# Tuning a nanobody against ribosomal protein bS20

The starting design is a 118-residue nanobody set against helices of the small ribosomal subunit protein bS20 from an Alphaproteobacteria bacterium.

Target: MADHKSALKRIRQTKVRTARNKDRISRIRTFIKKFISSLGSKDANATFKAAQSEIQRGVTKGVLHKNTAGRKISRLNKMLKASEVK

Starting nanobody: QVQLVESGGGLVQAGGSLRLSCVVSGSDFDFDLMGWYRQAPGKQRELVAAILENGDLIYVDSVKGRFTISKDNAKKTVYLQMNSLKPEDTADYFCNLMRLSGPVTAVWGQGTQVTVSS

In silico complex, binder last:
């Protein structure tokens, strides 16, 4: 009986954690899309910093590995620099 | 060497439609970002629509529901279907393709003029 109740609690806690991780990943994707929509405008630097911050927050919250976040940020920076060419 | 040729621009009355084409030559068709930008006289160039490598589509708010970006891999072509055109859509439209792996490659076309009369 105690093992059954512990198993149910563990399943419930896993569902909550999974939903929070999904929401944070979705938020990161939203900020990346906002940045890409701003390419070529004067808002691009500000939206880049916002997207970078959300990606780094994903590392802090354990949703992203540091190396994955670094690759995402590097790709956004490359897009920013490429969009500044006339 | 990679080249882009835009076509499909022209003069159209408000409410009309145009389809822009951007044909790529001299490269594989494996870009990380494929997009259309526009620039009106005296204004900064702005993104209109883009296709990301994961298939996601991005539109600026002013064209949502009116413009559709698409591609044809076999023809190495990116399209912009522009419906319900407004005078404020008047601009030079530029195709831009980016490859972000290795050295960054960004290729621009020479532009195609779209003029929407009221």
């Amino acid at each position: 009986m105690a093992d059954h109740k512990s198993a149910l609690k563990r399943i419930r806690q896993t569902k909550v954690r999974t939903a929070r991780n999904k929401d944070r990943i979705s938020r990161i994707r939203t900020f990346i899309k906002k940045f890409i929509s701003s390419l070529g405008s004067k808002d691009a630097n500000a939206t880049f910093k916002a997207a970078q911050s959300e990606i780094q927050r994903g590392v802090t919250k354990g949703v992203l590995h540091k190396n994955t976040a670094g690759r995402k940020i590097s790709r956004l920076n490359k897009m920013l620099k490429a969009s500044e060419v006339k | 060497q990679v080249q882009l040729v835009e076509s499909g621009g022209g003069l159209v009355q408000a409410g009309g439609s145009l389809r822009l084409s951007c044909v790529v030559s001299g490269s594989d068709f494996d870009f990380d970002l494929m997009g259309w930008y526009r620039q009106a006289p005296g204004k900064q160039r702005e993104l209109v629509a883009a296709i990301l490598e994961n298939g996601d589509l991005i539109y600026v708010d002013s064209v949502k529901g009116r413009f559709t970006i698409s591609k044809d891999n076999a023809k190495k072509t990116v399209y912009l279907q522009m419906n319900s055109l407004k005078p404020e859509d008047t601009a030079d439209y530029f195709c831009n393709l980016m490859r972000l792996s290795g050295p960054v490659t960004a290729v621009w076309g020479q532009g195609t003029q779209v003029t929407v009369s009221s």

Residues are numbered sequentially along each chain, without an antibody numbering scheme. Every structure and effect described here is computed, not measured.

On one side of the site, the nanobody's framework L47 and CDR2 residues L52 and I58 cover target I36, with L47 and I58 also reaching S37. Binder D56 forms a salt bridge with target K33, which I58 touches too. On the other side, binder D32 and E53 pair with target R75, while L33 of CDR1 and M98, L100 and V104 of CDR3 together cover target K78, M79, A82 and S83. This design is the first running best.

## 1. D56->E/L57->T/I58->V/S101->G

With these four mutations, predicted binding is stronger. In CDR2, the longer E56 keeps the salt bridge to target K33 and adds one to R29. V58 retains the contacts of isoleucine, T57 grazes K33, and G101 in CDR3 stays clear of the target. Elsewhere, binder R45, V60 and L100 gain contacts with target V85, S37 and R75, respectively. Glutamate's reach may help, but no single mutation can take the credit. All four enter the running best.

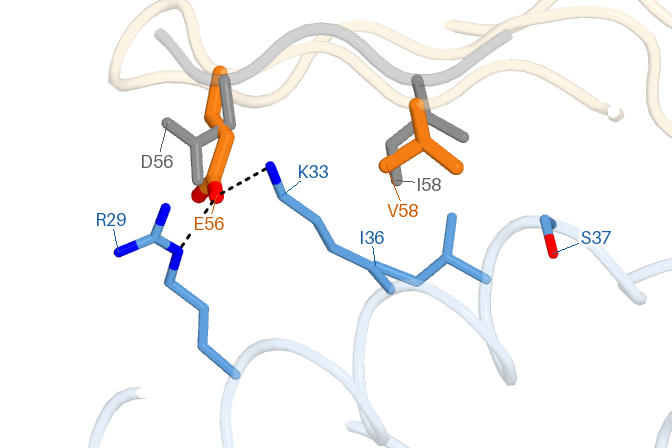
I58->V and D56->E beside target R29, K33, I36 and S37, with old side chains in gray, new ones in orange and target residues in blue. Throughout, dashed lines are the polar contacts of just the one model drawn; a bond that most other predictions lack is treated as absent in the text.

## 2. D32->Y/E56->D

This candidate scores below the running best. Y32 in CDR1 lies against target R75 and M79 but lacks the charge for aspartate's salt bridge, while the shorter D56 loses both R29 and K33. Binder L47 also loses a backbone hydrogen bond to target L39. Giving up charge pairs at both ends of the site is a plausible cause, and neither mutation is kept.

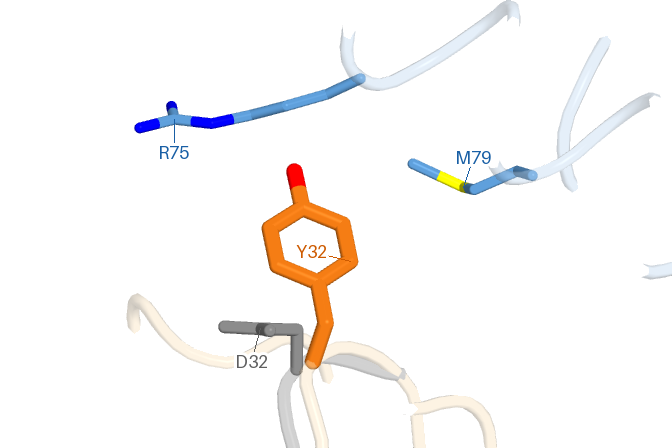
D32->Y with target R75 and M79.

## 3. V104->Y

Tyrosine at this CDR3 position is predicted to diminish binding. Like valine, it rests against target K78 and A82, and it even adds a hydrogen bond to the A82 backbone. The contacts do not explain the decline, a reminder that an extra hydrogen bond need not be a net gain. V104 stays.

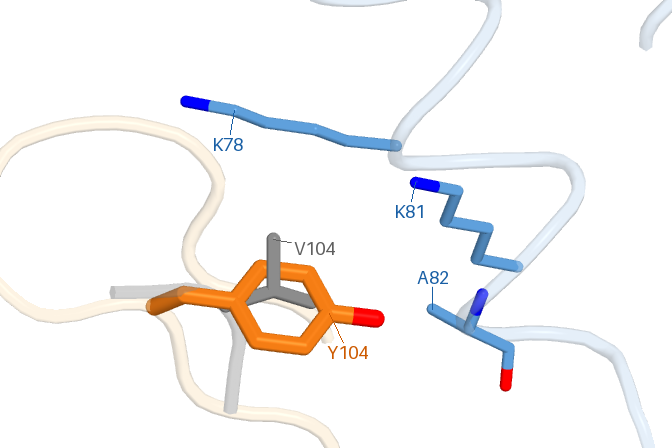
V104->Y with target K78, K81 and A82.

## 4. D32->W/E53->Q/M98->D/G102->W

Predicted binding is far weaker, and the nanobody can no longer be placed reliably. The mutations remove both acids that paired with target R75, put a charge where M98 lay against A82 and S83, and add bulk where G102 skimmed K78. Any of these could contribute, and the set is dropped.

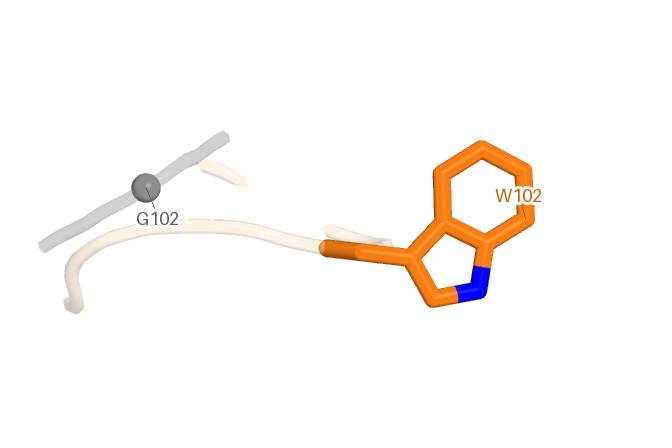
G102->W with the candidate laid onto the earlier pose, where no target residue is close enough to be drawn.

## 5. G102->E

This CDR3 mutation is predicted to boost binding. Where glycine only brushed target K78, glutamate forms a salt bridge with it, although binder R45 loses touch with target V85. An acid probably suits this edge of the site because of the nearby lysine. E102 joins the running best.

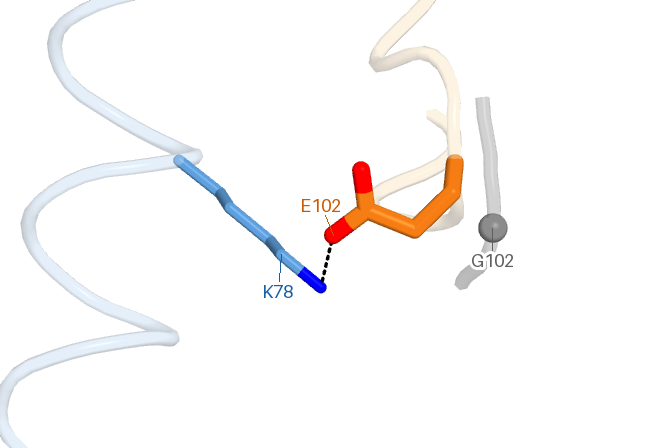
G102->E and target K78, with the old binder laid onto the new pose.

## 6. V104->S/A106->Y

The pair makes a poorer predicted binder. The small, polar S104 lets go of target K78 and hardly reaches A82, while Y106 keeps A82 and trades V85 for S83. The hold on K78 loosens further as binder E102 loses its salt bridge and L100 its backbone hydrogen bond. That may account for the decline, though the two CDR3 mutations cannot be separated. Both are discarded.

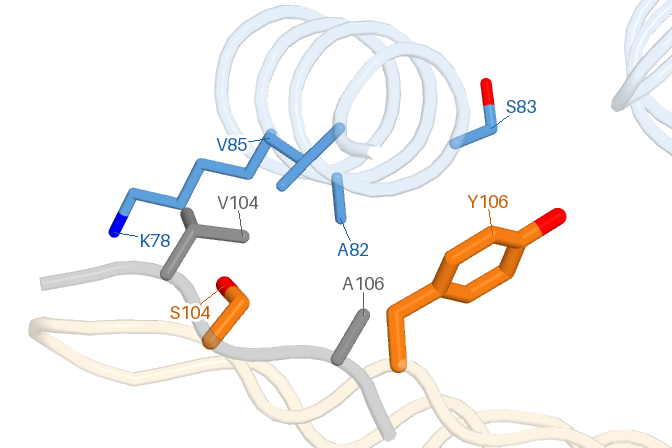
A106->Y and V104->S with target K78, A82, S83 and V85.

## 7. M98->W/L100->Y

This candidate scores far below the running best and has no dependable binding pose. Before the change, M98 met target A82 and S83, and L100 lay across R75, K78 and M79. Two rigid aromatic rings may not fit where flexible aliphatic chains sat close against the helix. M98 and L100 remain.

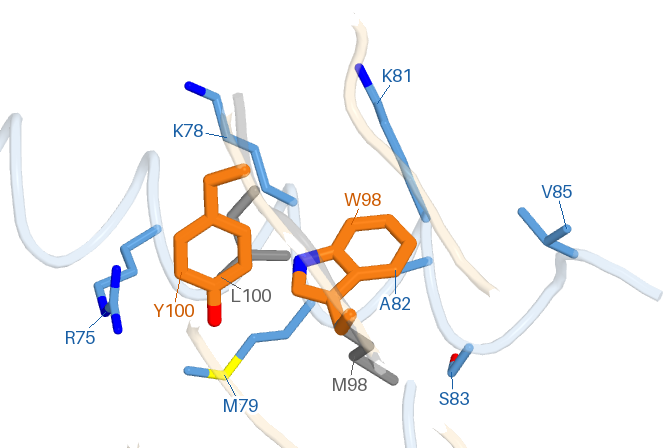
L100->Y and M98->W laid onto the earlier pose, near target R75, K78, M79, A82 and S83.

## 8. M98->A

Alanine here is predicted to be very harmful, and again no trustworthy complex emerges. This time M98 is changed alone, so the loss of its side chain against target A82 and S83 is enough. Together with the aspartate and tryptophan candidates, the result suggests that the position needs a long, flexible, nonpolar residue. Methionine is retained.

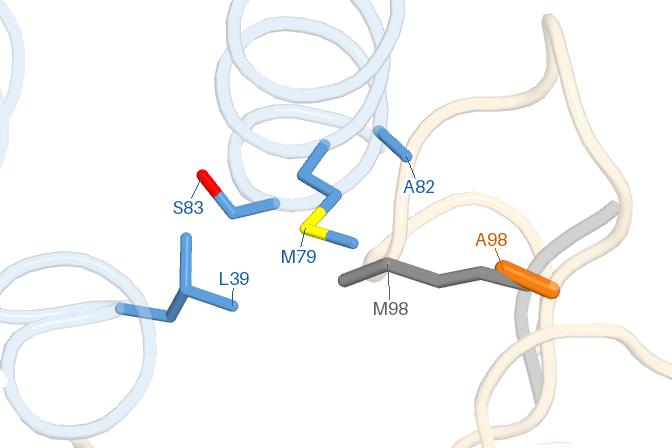
M98->A laid onto the earlier pose, with target L39, M79, A82 and S83.

## 9. D30->S/A106->S

Predicted binding is stronger with the two serines. Position 30 in CDR1 has no lasting contact before or after. S106 stays against target A82 and adds a hydrogen bond to its backbone, while framework R45 and W108 take over contact with target V85. The salt bridges from binder E56 to R29 and from E102 to K78 disappear. The new hydrogen bond and framework contacts may outweigh those losses, but neither serine is tested alone. Both are carried forward.

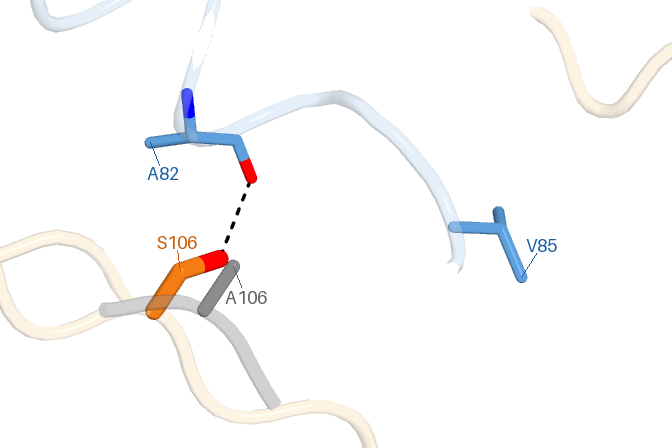
A106->S with target A82 and V85.

## 10. Y59->N

This CDR2 change scores below the running best. Tyrosine only grazed target S37, asparagine makes no regular contact, and framework E46 loses target S41. The ring may help position the neighboring binder surface, although such a light contact says little about the cause. Y59 is kept.

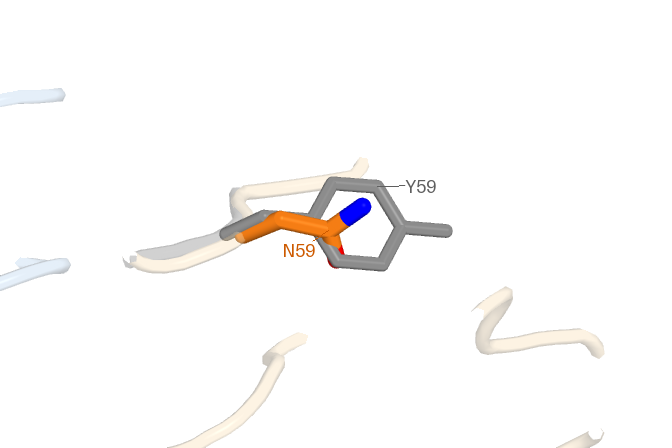
Y59->N, with no target residue close enough to be drawn.

## 11. E56->Y

The tyrosine version is a poorer predicted binder. By now E56 only brushes target K33, and Y56 does the same. In the framework, Q44 gains target K42 while L47 loses L39. An acid may be useful near K33 and R29 even without a persistent salt bridge. The running best is unchanged.

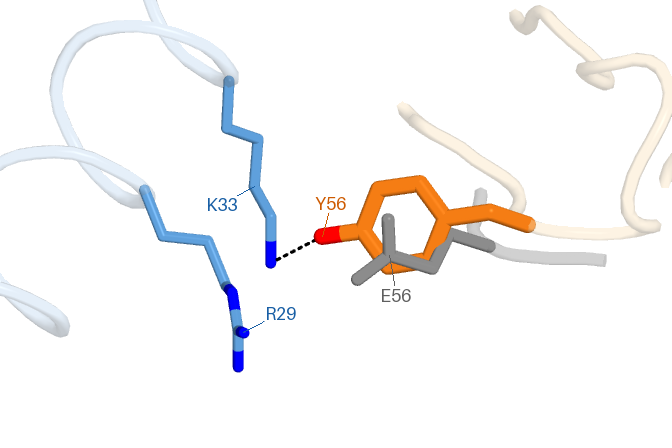
E56->Y with target R29 and K33.

## 12. E56->G

Glycine at the same position is predicted to be harmful. The faint contact with target K33 vanishes, binder V58 also loses K33, and L52 comes away from I36. Aspartate, tyrosine and glycine each lack either glutamate's reach or its charge, or both, so the combination may be what steadies CDR2. E56 stays.

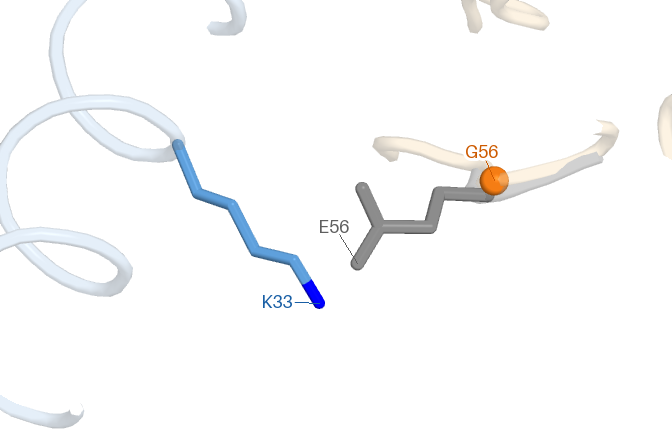
E56->G with target K33.

## 13. T57->S/V58->L/Y59->W/G101->D

These mutations are predicted to diminish binding sharply. L58 keeps target K33 and I36 but loses S37, which W59 merely grazes, as tyrosine did. S57 and D101 give up light contacts with K33 and K78. Binder E46, L47 and L52 lose target S41, L39 and I36, respectively. E102 regains its salt bridge to K78, but that apparently cannot offset the wider loss of packing. None of the four is adopted.

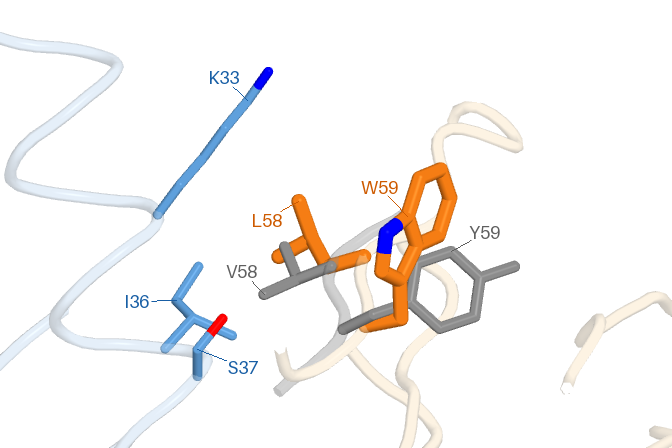
V58->L and Y59->W with target K33, I36 and S37.

## 14. L52->G

Predicted binding is weaker without this CDR2 side chain. Leucine rested on target I36, and glycine has nothing to reach it with. The likely cost is the loss of hydrophobic cover over the isoleucine, so L52 remains.

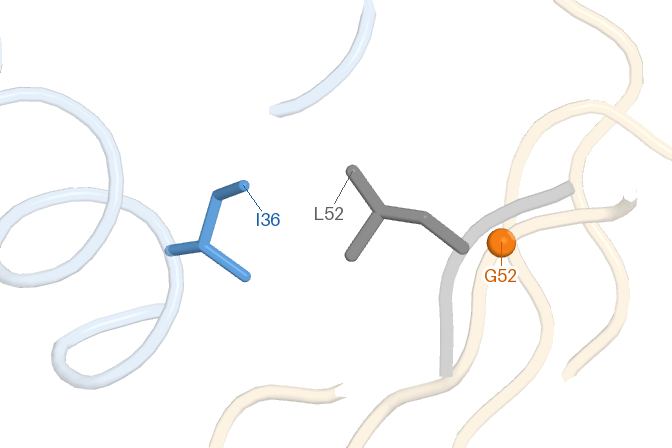
L52->G with target I36.

## 15. L100->T/S106->V

This CDR3 pair scores far below the running best. T100 keeps target R75 and K78, including the backbone hydrogen bond, but no longer reaches M79. V106 has no hydroxyl to bond with the A82 backbone and scarcely meets that residue. Framework Y37, R45 and E46 lose target L39, V85 and S41, while E56 regains R29. Either mutation could have loosened the fit, and both are set aside.

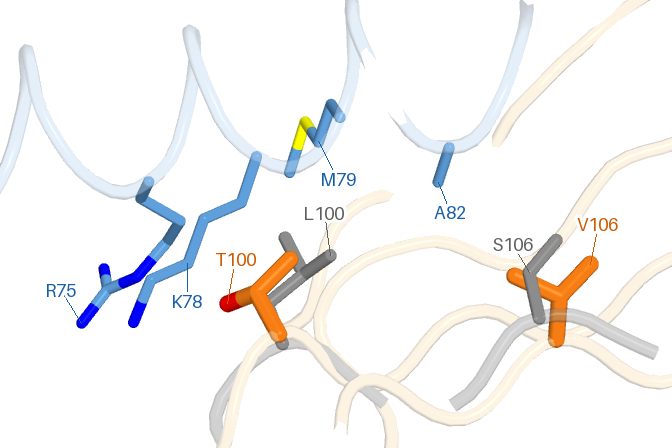
L100->T and S106->V with target R75, K78, M79 and A82.

## 16. L33->S

Serine at this CDR1 position makes a much poorer predicted binder, with no reliable placement on the target. Leucine made only light contacts with target I36, L39 and M79, but those nonpolar residues span both sides of the site. It may fill the space between them or support the binder's own loops. L33 is retained.

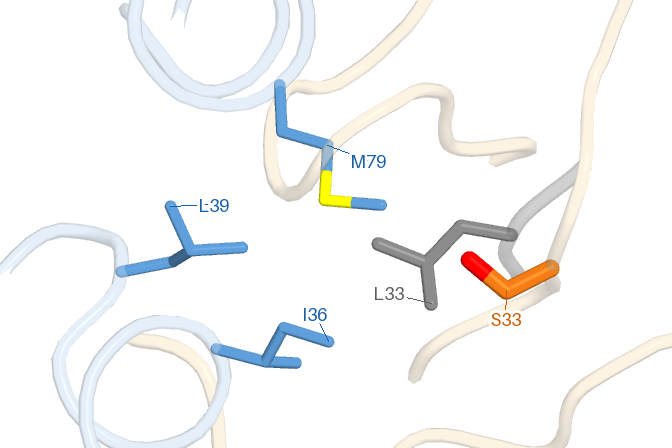
L33->S laid onto the earlier pose, with target I36, L39 and M79.

## The resulting design

The overall best is candidate 9, carrying D30->S/D56->E/L57->T/I58->V/S101->G/G102->E/A106->S. It scores far above the starting design, and its interface is predicted with confidence.

Final nanobody: QVQLVESGGGLVQAGGSLRLSCVVSGSDFSFDLMGWYRQAPGKQRELVAAILENGETVYVDSVKGRFTISKDNAKKTVYLQMNSLKPEDTADYFCNLMRLGEPVTSVWGQGTQVTVSS

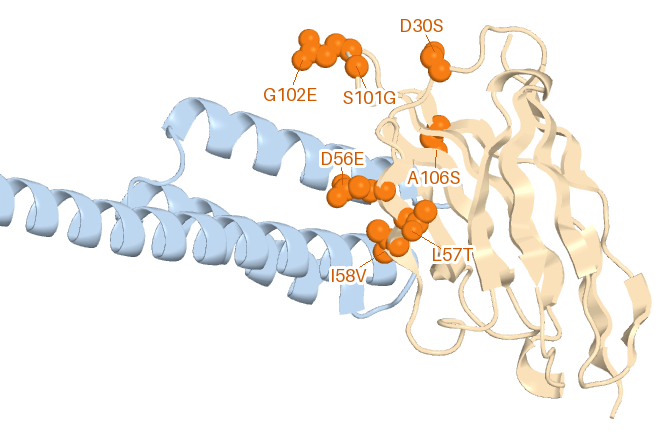
The final complex, with the target in pale blue, the binder in pale orange and side chains that differ from the start as orange spheres.

## What this target wants

The predictions favor an aliphatic center over target I36, L39, M79 and A82. Binder M98 and L33 have the clearest support, since shrinking either alone is very harmful in the models. L52 also matters by itself, while L47, V58, L100 and V104 complete the surface. Framework Y37, R45, E46, V60 and W108 extend it over target S37, L39, S41, S83 and V85.

Around that center, the predictions favor acids facing basic residues: binder D32 and E53 at target R75, E56 near K33, and E102 near K78, although the last two form no steady salt bridge in the final model. A small hydroxyl at binder 106 appears to suit the A82 backbone, and tyrosine is preferred to asparagine at 59.

The changes to avoid are trimming the central hydrophobic side chains, replacing the acids facing the target, and crowding CDR3 with aromatics, which appear only in candidates with weaker predicted binding. An added hydrogen bond or salt bridge is most promising when the surrounding packing survives.